# Mutating a Minibinder Against a DUF1795 Protein

The target is a DUF1795 domain-containing protein from Sphingomonadaceae.

Target sequence: MIHTASGFRFPAQVAGFTRMKERGSDPSGEYVAIGYERQIGQDDQIIVRIAIVHLVDMTAAEHYTIMKSVAMSHFSAVSVLSETRFSIGGQPDIPGYRGVFAGERGDHSWRFSLTTVDFGFWDGRLASAYPAGRAREAESALDGLLSAFRWQRPVTRVE

Starting binder: MEEIKKAIKERIEKSKSKARKALYEVALELVEFIERNGYDIKEALKNFPLLPFVPKTKLAEYFKNNPPLMAIVAFVILKVIEELSKN

In silico complex, binder last:
Amino acid sequence: MIHTASGFRFPAQVAGFTRMKERGSDPSGEYVAIGYERQIGQDDQIIVRIAIVHLVDMTAAEHYTIMKSVAMSHFSAVSVLSETRFSIGGQPDIPGYRGVFAGERGDHSWRFSLTTVDFGFWDGRLASAYPAGRAREAESALDGLLSAFRWQRPVTRVE
Amino acid sequence: MEEIKKAIKERIEKSKSKARKALYEVALELVEFIERNGYDIKEALKNFPLLPFVPKTKLAEYFKNNPPLMAIVAFVILKVIEELSKN
Repeated sequence: MIHTASGFRFPAQVAGFTRMKERGSDPSGEYVAIGYERQIGQDDQIIVRIAIVHLVDMTAAEHYTIMKSVAMSHFSAVSVLSETRFSIGGQPDIPGYRGVFAGERGDHSWRFSLTTVDFGFWDGRLASAYPAGRAREAESALDGLLSAFRWQRPVTRVE
Repeated sequence: MEEIKKAIKERIEKSKSKARKALYEVALELVEFIERNGYDIKEALKNFPLLPFVPKTKLAEYFKNNPPLMAIVAFVILKVIEELSKN
């Protein structure tokens, strides 16, 4: 699938993940959100939401801070495991932020990851939550996805 | 609060993007909700996931059911407040 407004590609499969059928979008095409899923271990799966958005001018840091508040609101007893700046794999000059957190939900321990990427005009977001007991495998899969996903330069500007 | 609403209304009128116009319209409705219910606007927006926003329009209801979009609305209002405080 191609997001027409940005030219971003969302392949049916990438890094062992399969694109889900449901997606979030708006009529103007300035927002798209796609789910990807992958099996981890014998009985578990990881779901990741990838969004490409241009609604307001946001730095990767601003985007990260906003979405961190949203992600944390879904859990209790939240702690921060790591927060780092990075350059996305294959695109070393594209700035991004990544956080990994621990939290409780439904009487289970979870970890959740949030990555934001600043392409200039477009912003990227990758968000996932997974069982704490599968965190090593899930985070390895997410690293693989982040490296293998072909993040494109922004092609549309606001006049 | 009147300065904040005026600034948002100007952004609605100047927006060329249908999506941005919609975002600012929801922002205006949220500010009006905050004012009507006597919340402190900075605290309400910083803690917006805990704010019991009751939308009046279907557009705002759509945004409320989409937490990432509502987070961007809260951010926009905070940026407007920040800009007004520098002047």

All structures and binding outcomes here are computed predictions, not laboratory measurements.

## A to D at position 19, R to E at 20, P to D at 68

In the starting binder, the first template, A19 touches target E30 and P68 touches target M67. R20 hydrogen-bonds to target H54 and L55 and pairs with target D57. Making all three acidic is predicted to be harmful. No reliable pose emerges, possibly through repulsion from target E30 and D57, though no single mutation can be blamed.

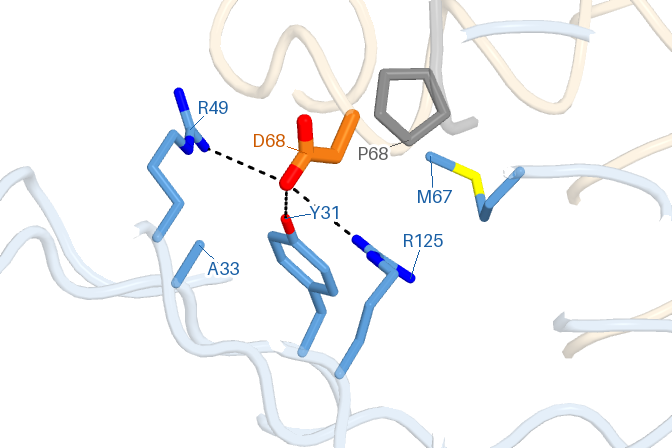
P to D at position 68 (old side chain gray, new orange), with target Y31, A33, R49, M67 and R125 in blue. Dashes in these pictures mark polar contacts in a single prediction; only those that persist from model to model count as bonds in the text.

## P to L at position 49

Binder P49, in a loop, rests against target S73. Leucine is predicted to be harmful here. The binder's placement becomes uncertain, for reasons the contacts do not reveal.

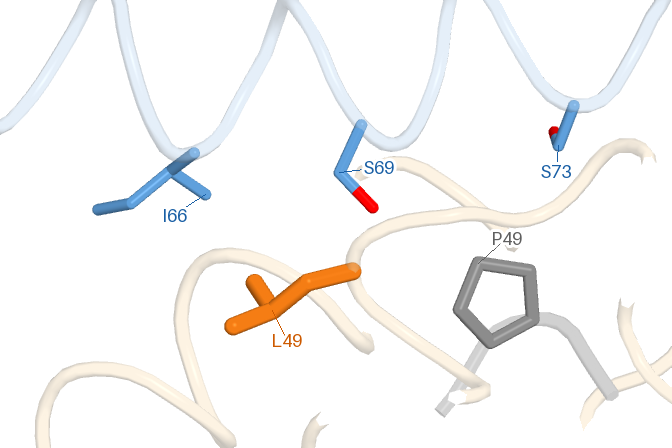
P to L at position 49, overlaid on the template's pose, with target I66, S69 and S73.

## F to V at position 75

Binder F75, on helix 5, covers target V56, M58, E62 and I66. The prediction marks valine as harmful. Docking is unresolved, perhaps because valine is too short for this largely nonpolar patch.

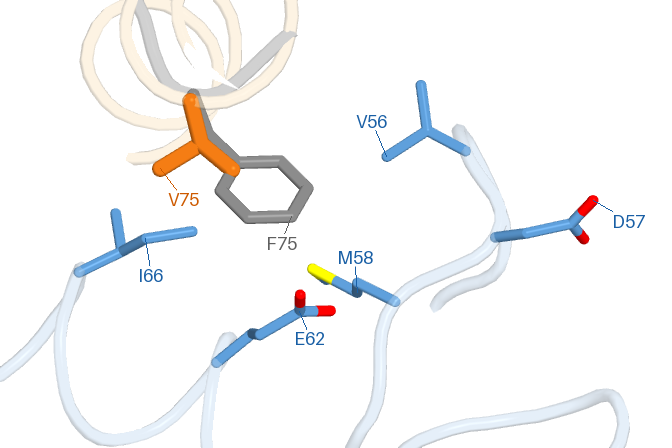
F to V at position 75, with target V56, M58, E62 and I66.

## P to G at position 68, F to K at 75, K to E at 79

Binder P68 meets target M67, F75 covers the nonpolar patch, and K79 forms a salt bridge with target E62. Replacing all three is predicted to be harmful. No dependable complex appears; added flexibility, lost nonpolar contact and charge repulsion could each contribute.

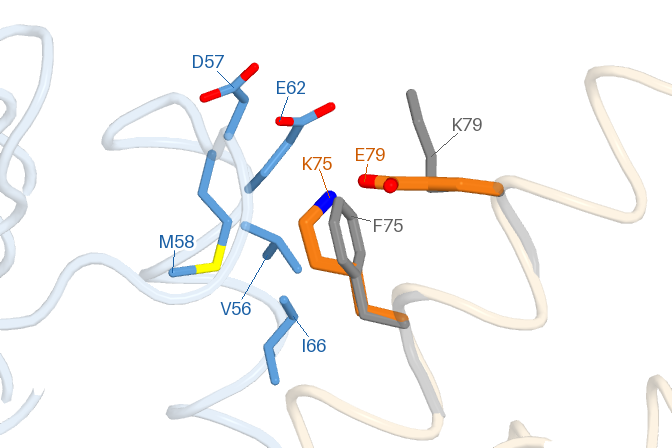
F to K at position 75 and K to E at 79, overlaid on the template's pose, with target V56, D57, M58, E62 and I66.

## K to F at position 16

Binder loop residue K16 only grazes target E159. Phenylalanine is predicted to be harmless, and the template stays. It finds no lasting partner, which may explain the indifference, although binder Y62 and P68 now reach target D26 and R125, respectively.

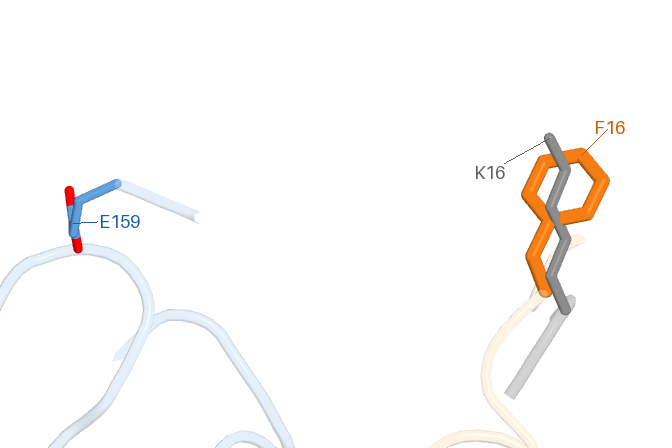
K to F at position 16, with target E159.

## A to Q at position 71

On binder helix 5, A71 lightly brushes target I66, M67 and V70. Glutamine comes out as harmful in the prediction. The pose is uncertain, suggesting too little room for a long polar group.

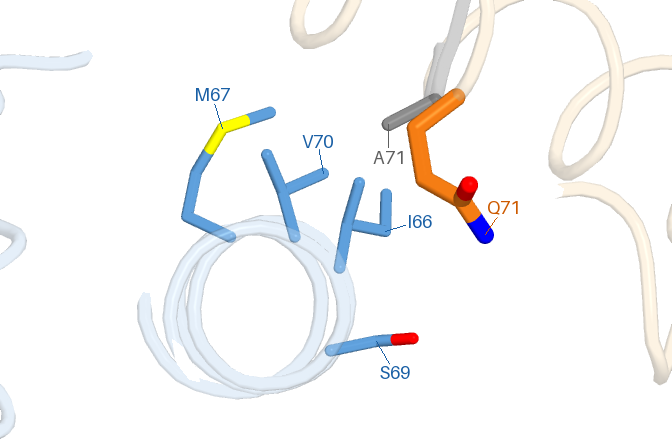
A to Q at position 71, with target I66, M67, S69 and V70.

## I to Y at position 72

Binder I72, also on helix 5, touches target V56 and M67. Tyrosine is predicted to be very helpful, and this variant becomes the template. The ring lies against target V53, L55, M58, H63 and M67, with hydrogen bonds to H63 and R125. It probably fills a nonpolar pocket while satisfying the polar groups there.

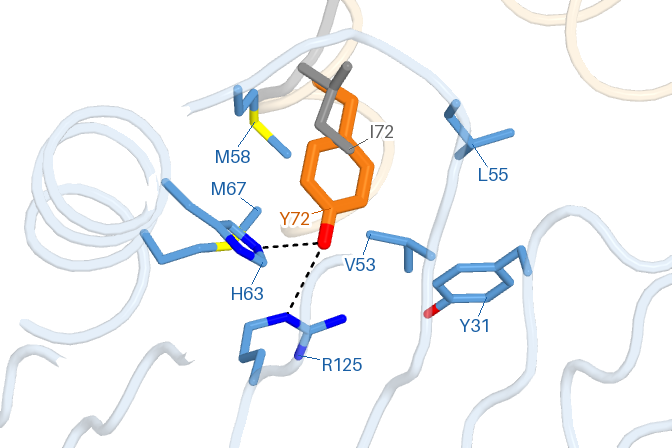
I to Y at position 72, with target V53, L55, M58, H63, M67 and R125.

## P to L at position 49, with Y72 present

Binder P49 still meets target S73. On this template, leucine is predicted to be very harmful. No convincing pose remains, so Y72 apparently cannot offset the change.

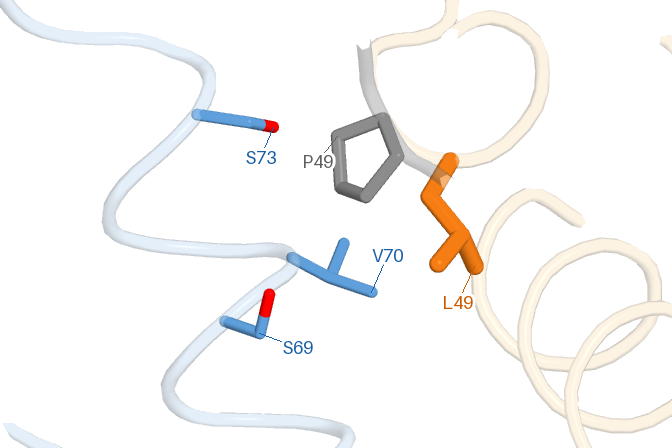
P to L at position 49, with target S69, V70 and S73.

## F to H at position 75

Binder F75 now contacts target V56, M58 and E62. A harmful effect is predicted for histidine. It touches target E62 and I66 but leaves V56 and M58, which likely prefer a less polar partner.

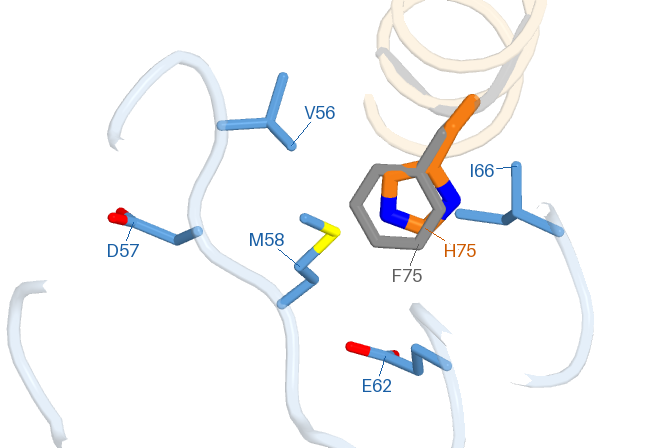
F to H at position 75, with target V56, M58, E62 and I66.

## S to T at position 17, Y to I at 72, N to Q at 87

Binder loop residue S17 hydrogen-bonds to target E30, Y72 fills its pocket, and N87 has no stable target partner. Together the mutations are predicted to be harmful. T17 keeps the bond and Q87 stays free, but I72 retains only target M67, making the lost tyrosine a plausible but unproven cause.

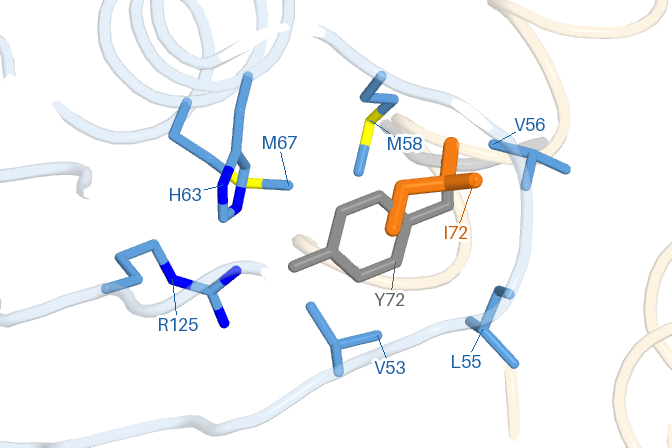
Y to I at position 72, with target V53, L55, M58, H63, M67 and R125.

## F to L at position 75

Binder F75 lies against target V56, M58 and E62. Leucine is predicted to be helpful and joins the template. It keeps target V56 and M58, while binder A71 settles against target I66 and K79 bonds to the backbone of target D57. Leucine may allow closer seating than phenylalanine while offering reach that valine lacks.

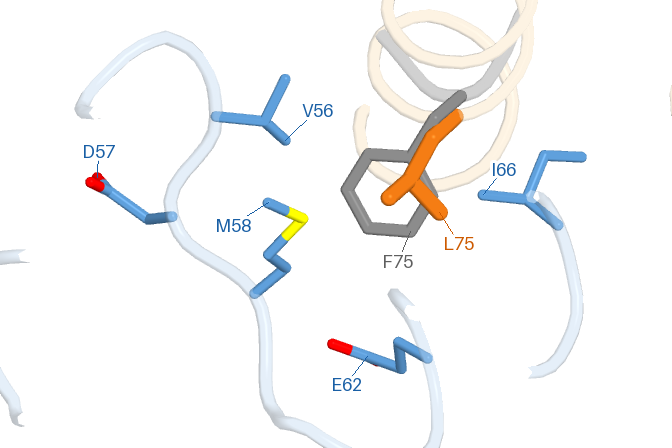
F to L at position 75, with target V56, D57, M58, E62 and I66.

## S to T at position 17

Binder S17 hydrogen-bonds to target E30. Threonine alone is predicted to be very harmful. No trustworthy pose results, an unexplained loss given that T17 kept this bond in an earlier variant.

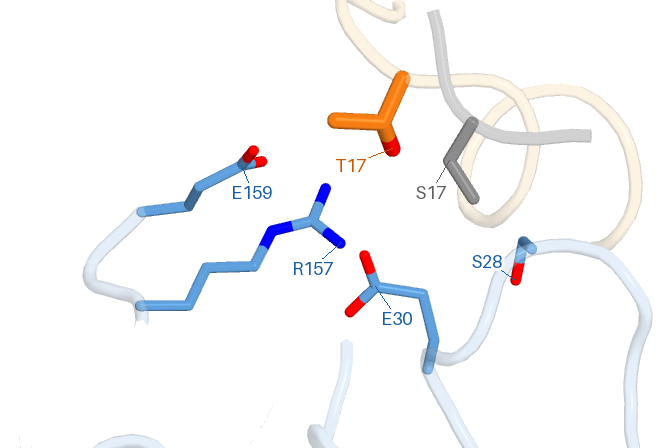
S to T at position 17, with target S28, E30, R157 and E159.

## L to A at position 45, L to K at 50, F to Y at 63

Binder L45, on helix 3, skims target I66; L50 in a loop and F63 on helix 4 have no persistent target contact. The combination is predicted to be helpful and is carried forward. The new residues add no contacts themselves, but binder A74 gains target I66, suggesting an indirect effect.

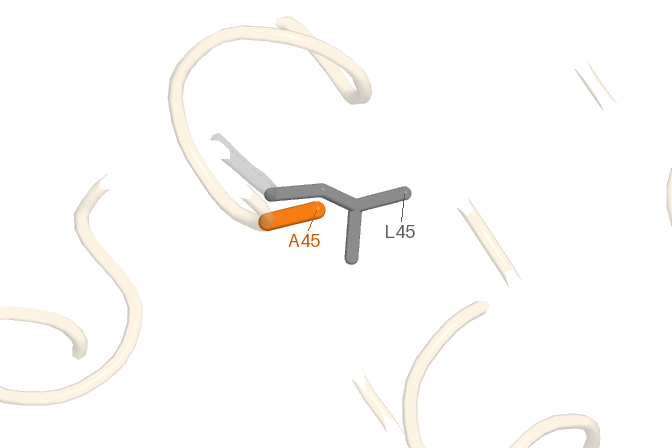
L to A at position 45, with no target residue near enough to draw.

## Y to E at position 62

Binder Y62, on helix 4, holds no steady contact with the target. The prediction finds glutamate harmless, but it is not adopted. It too stays unengaged, probably why little changes despite a few lost contacts elsewhere.

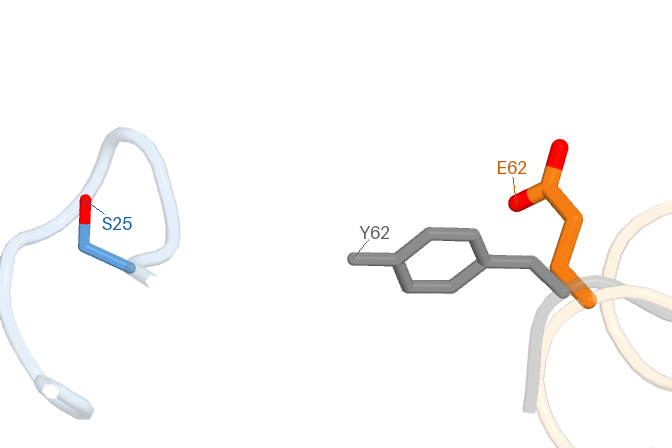
Y to E at binder position 62, with target S25.

## S to T at position 17, P to L at 49, V to A at 73

Binder S17 bonds to target E30, P49 touches target S69 and S73, and V73 on helix 5 lacks a target partner. This set is predicted to be harmless, leaving the template unchanged. T17 keeps its bond and adds target S28, L49 meets target S69 and V70, and A73 stays free. Two mutations that were harmful alone are tolerated, so their effects appear to depend on context.

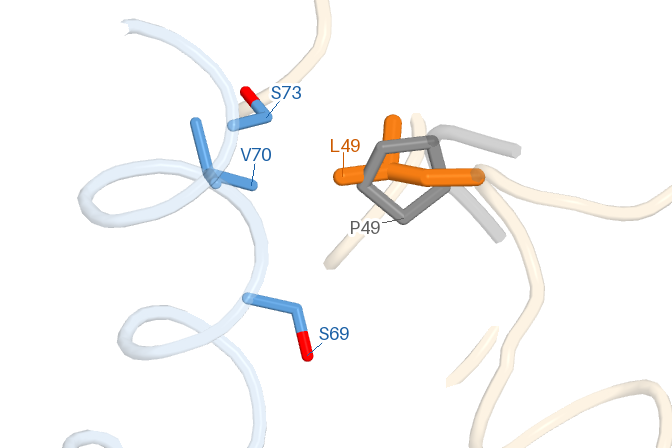
P to L at position 49, with target S69, V70 and S73.

## A to K at position 71

Binder A71 now nestles against target I66 and M67. Lysine is predicted to be very harmful. As with glutamine, docking becomes uncertain, consistent with a tight nonpolar site.

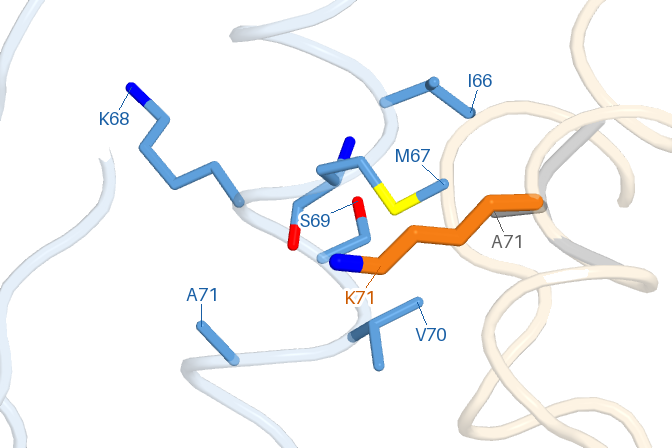
A to K at binder position 71, overlaid on the template's pose, with target I66, M67 and V70.

## V to K at position 54

Binder loop residue V54 makes no sustained target contact. Lysine is harmless by prediction and is not kept. It also finds no partner, suggesting a position outside the interface.

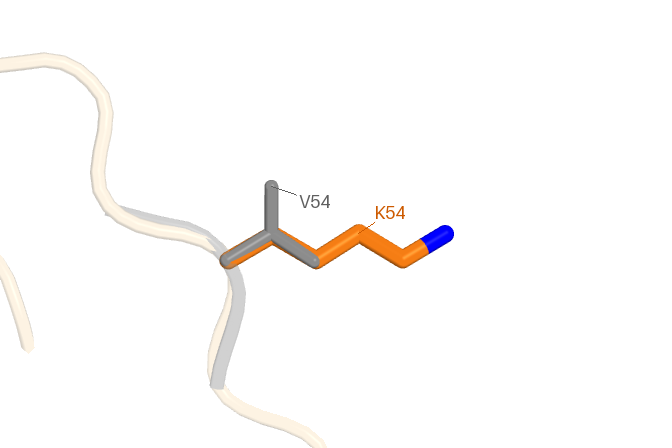
V to K at position 54, with no target residue near enough to draw.

## S to F at position 17, P to L at 49, V to K at 54

Binder S17 bonds to target E30, P49 touches target S69 and S73, and V54 is unengaged. The three mutations are predicted to be helpful together and enter the template. F17 lies against target E30, H54 and F121, while the backbone of binder A19 gains a bond to E30. L49 meets target S69 and V70, and K54 stays free. Broader nonpolar contact may explain the gain, but no variant isolates F17.

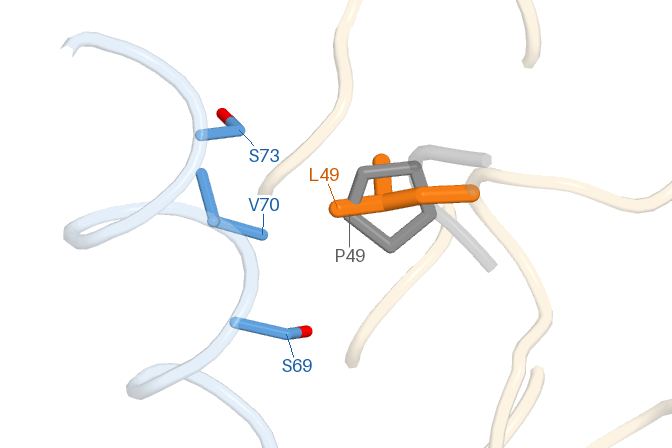
P to L at position 49, with target S69, V70 and S73.

## The resulting design

This last variant is the best overall, predicted to be far better than the starting binder.

Final sequence: MEEIKKAIKERIEKSKFKARKALYEVALELVEFIERNGYDIKEAAKNFLKLPFKPKTKLAEYYKNNPPLMAYVALVILKVIEELSKN

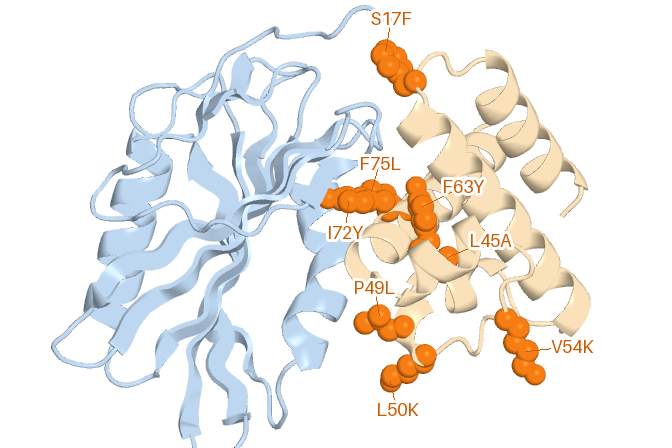
The final complex, target pale blue and binder pale orange, with side chains that differ from the start as orange spheres.

## What the target wants

The predictions favor a binder whose helix 5 covers the nonpolar surface around target V56, M58, I66 and M67. Tyrosine at binder position 72 gives the largest gain, combining ring contacts with hydrogen bonds to target H63 and R125. Binder position 75 does best with leucine and 71 with a small alanine, while K79 complements target E62.

On one flank, the favored design pairs binder R20 with target D57, offers backbone hydrogen bonds to target E30, and sets F17 against target H54 and F121. On the other, binder F48, L49, P67 and P68 gather around target V70.

The predictions discourage long polar side chains at binder position 71, short or polar ones at 75, and making 19, 20 and 68 acidic together. Binder T17 and L49 call for caution, since each is tolerated only in certain combinations.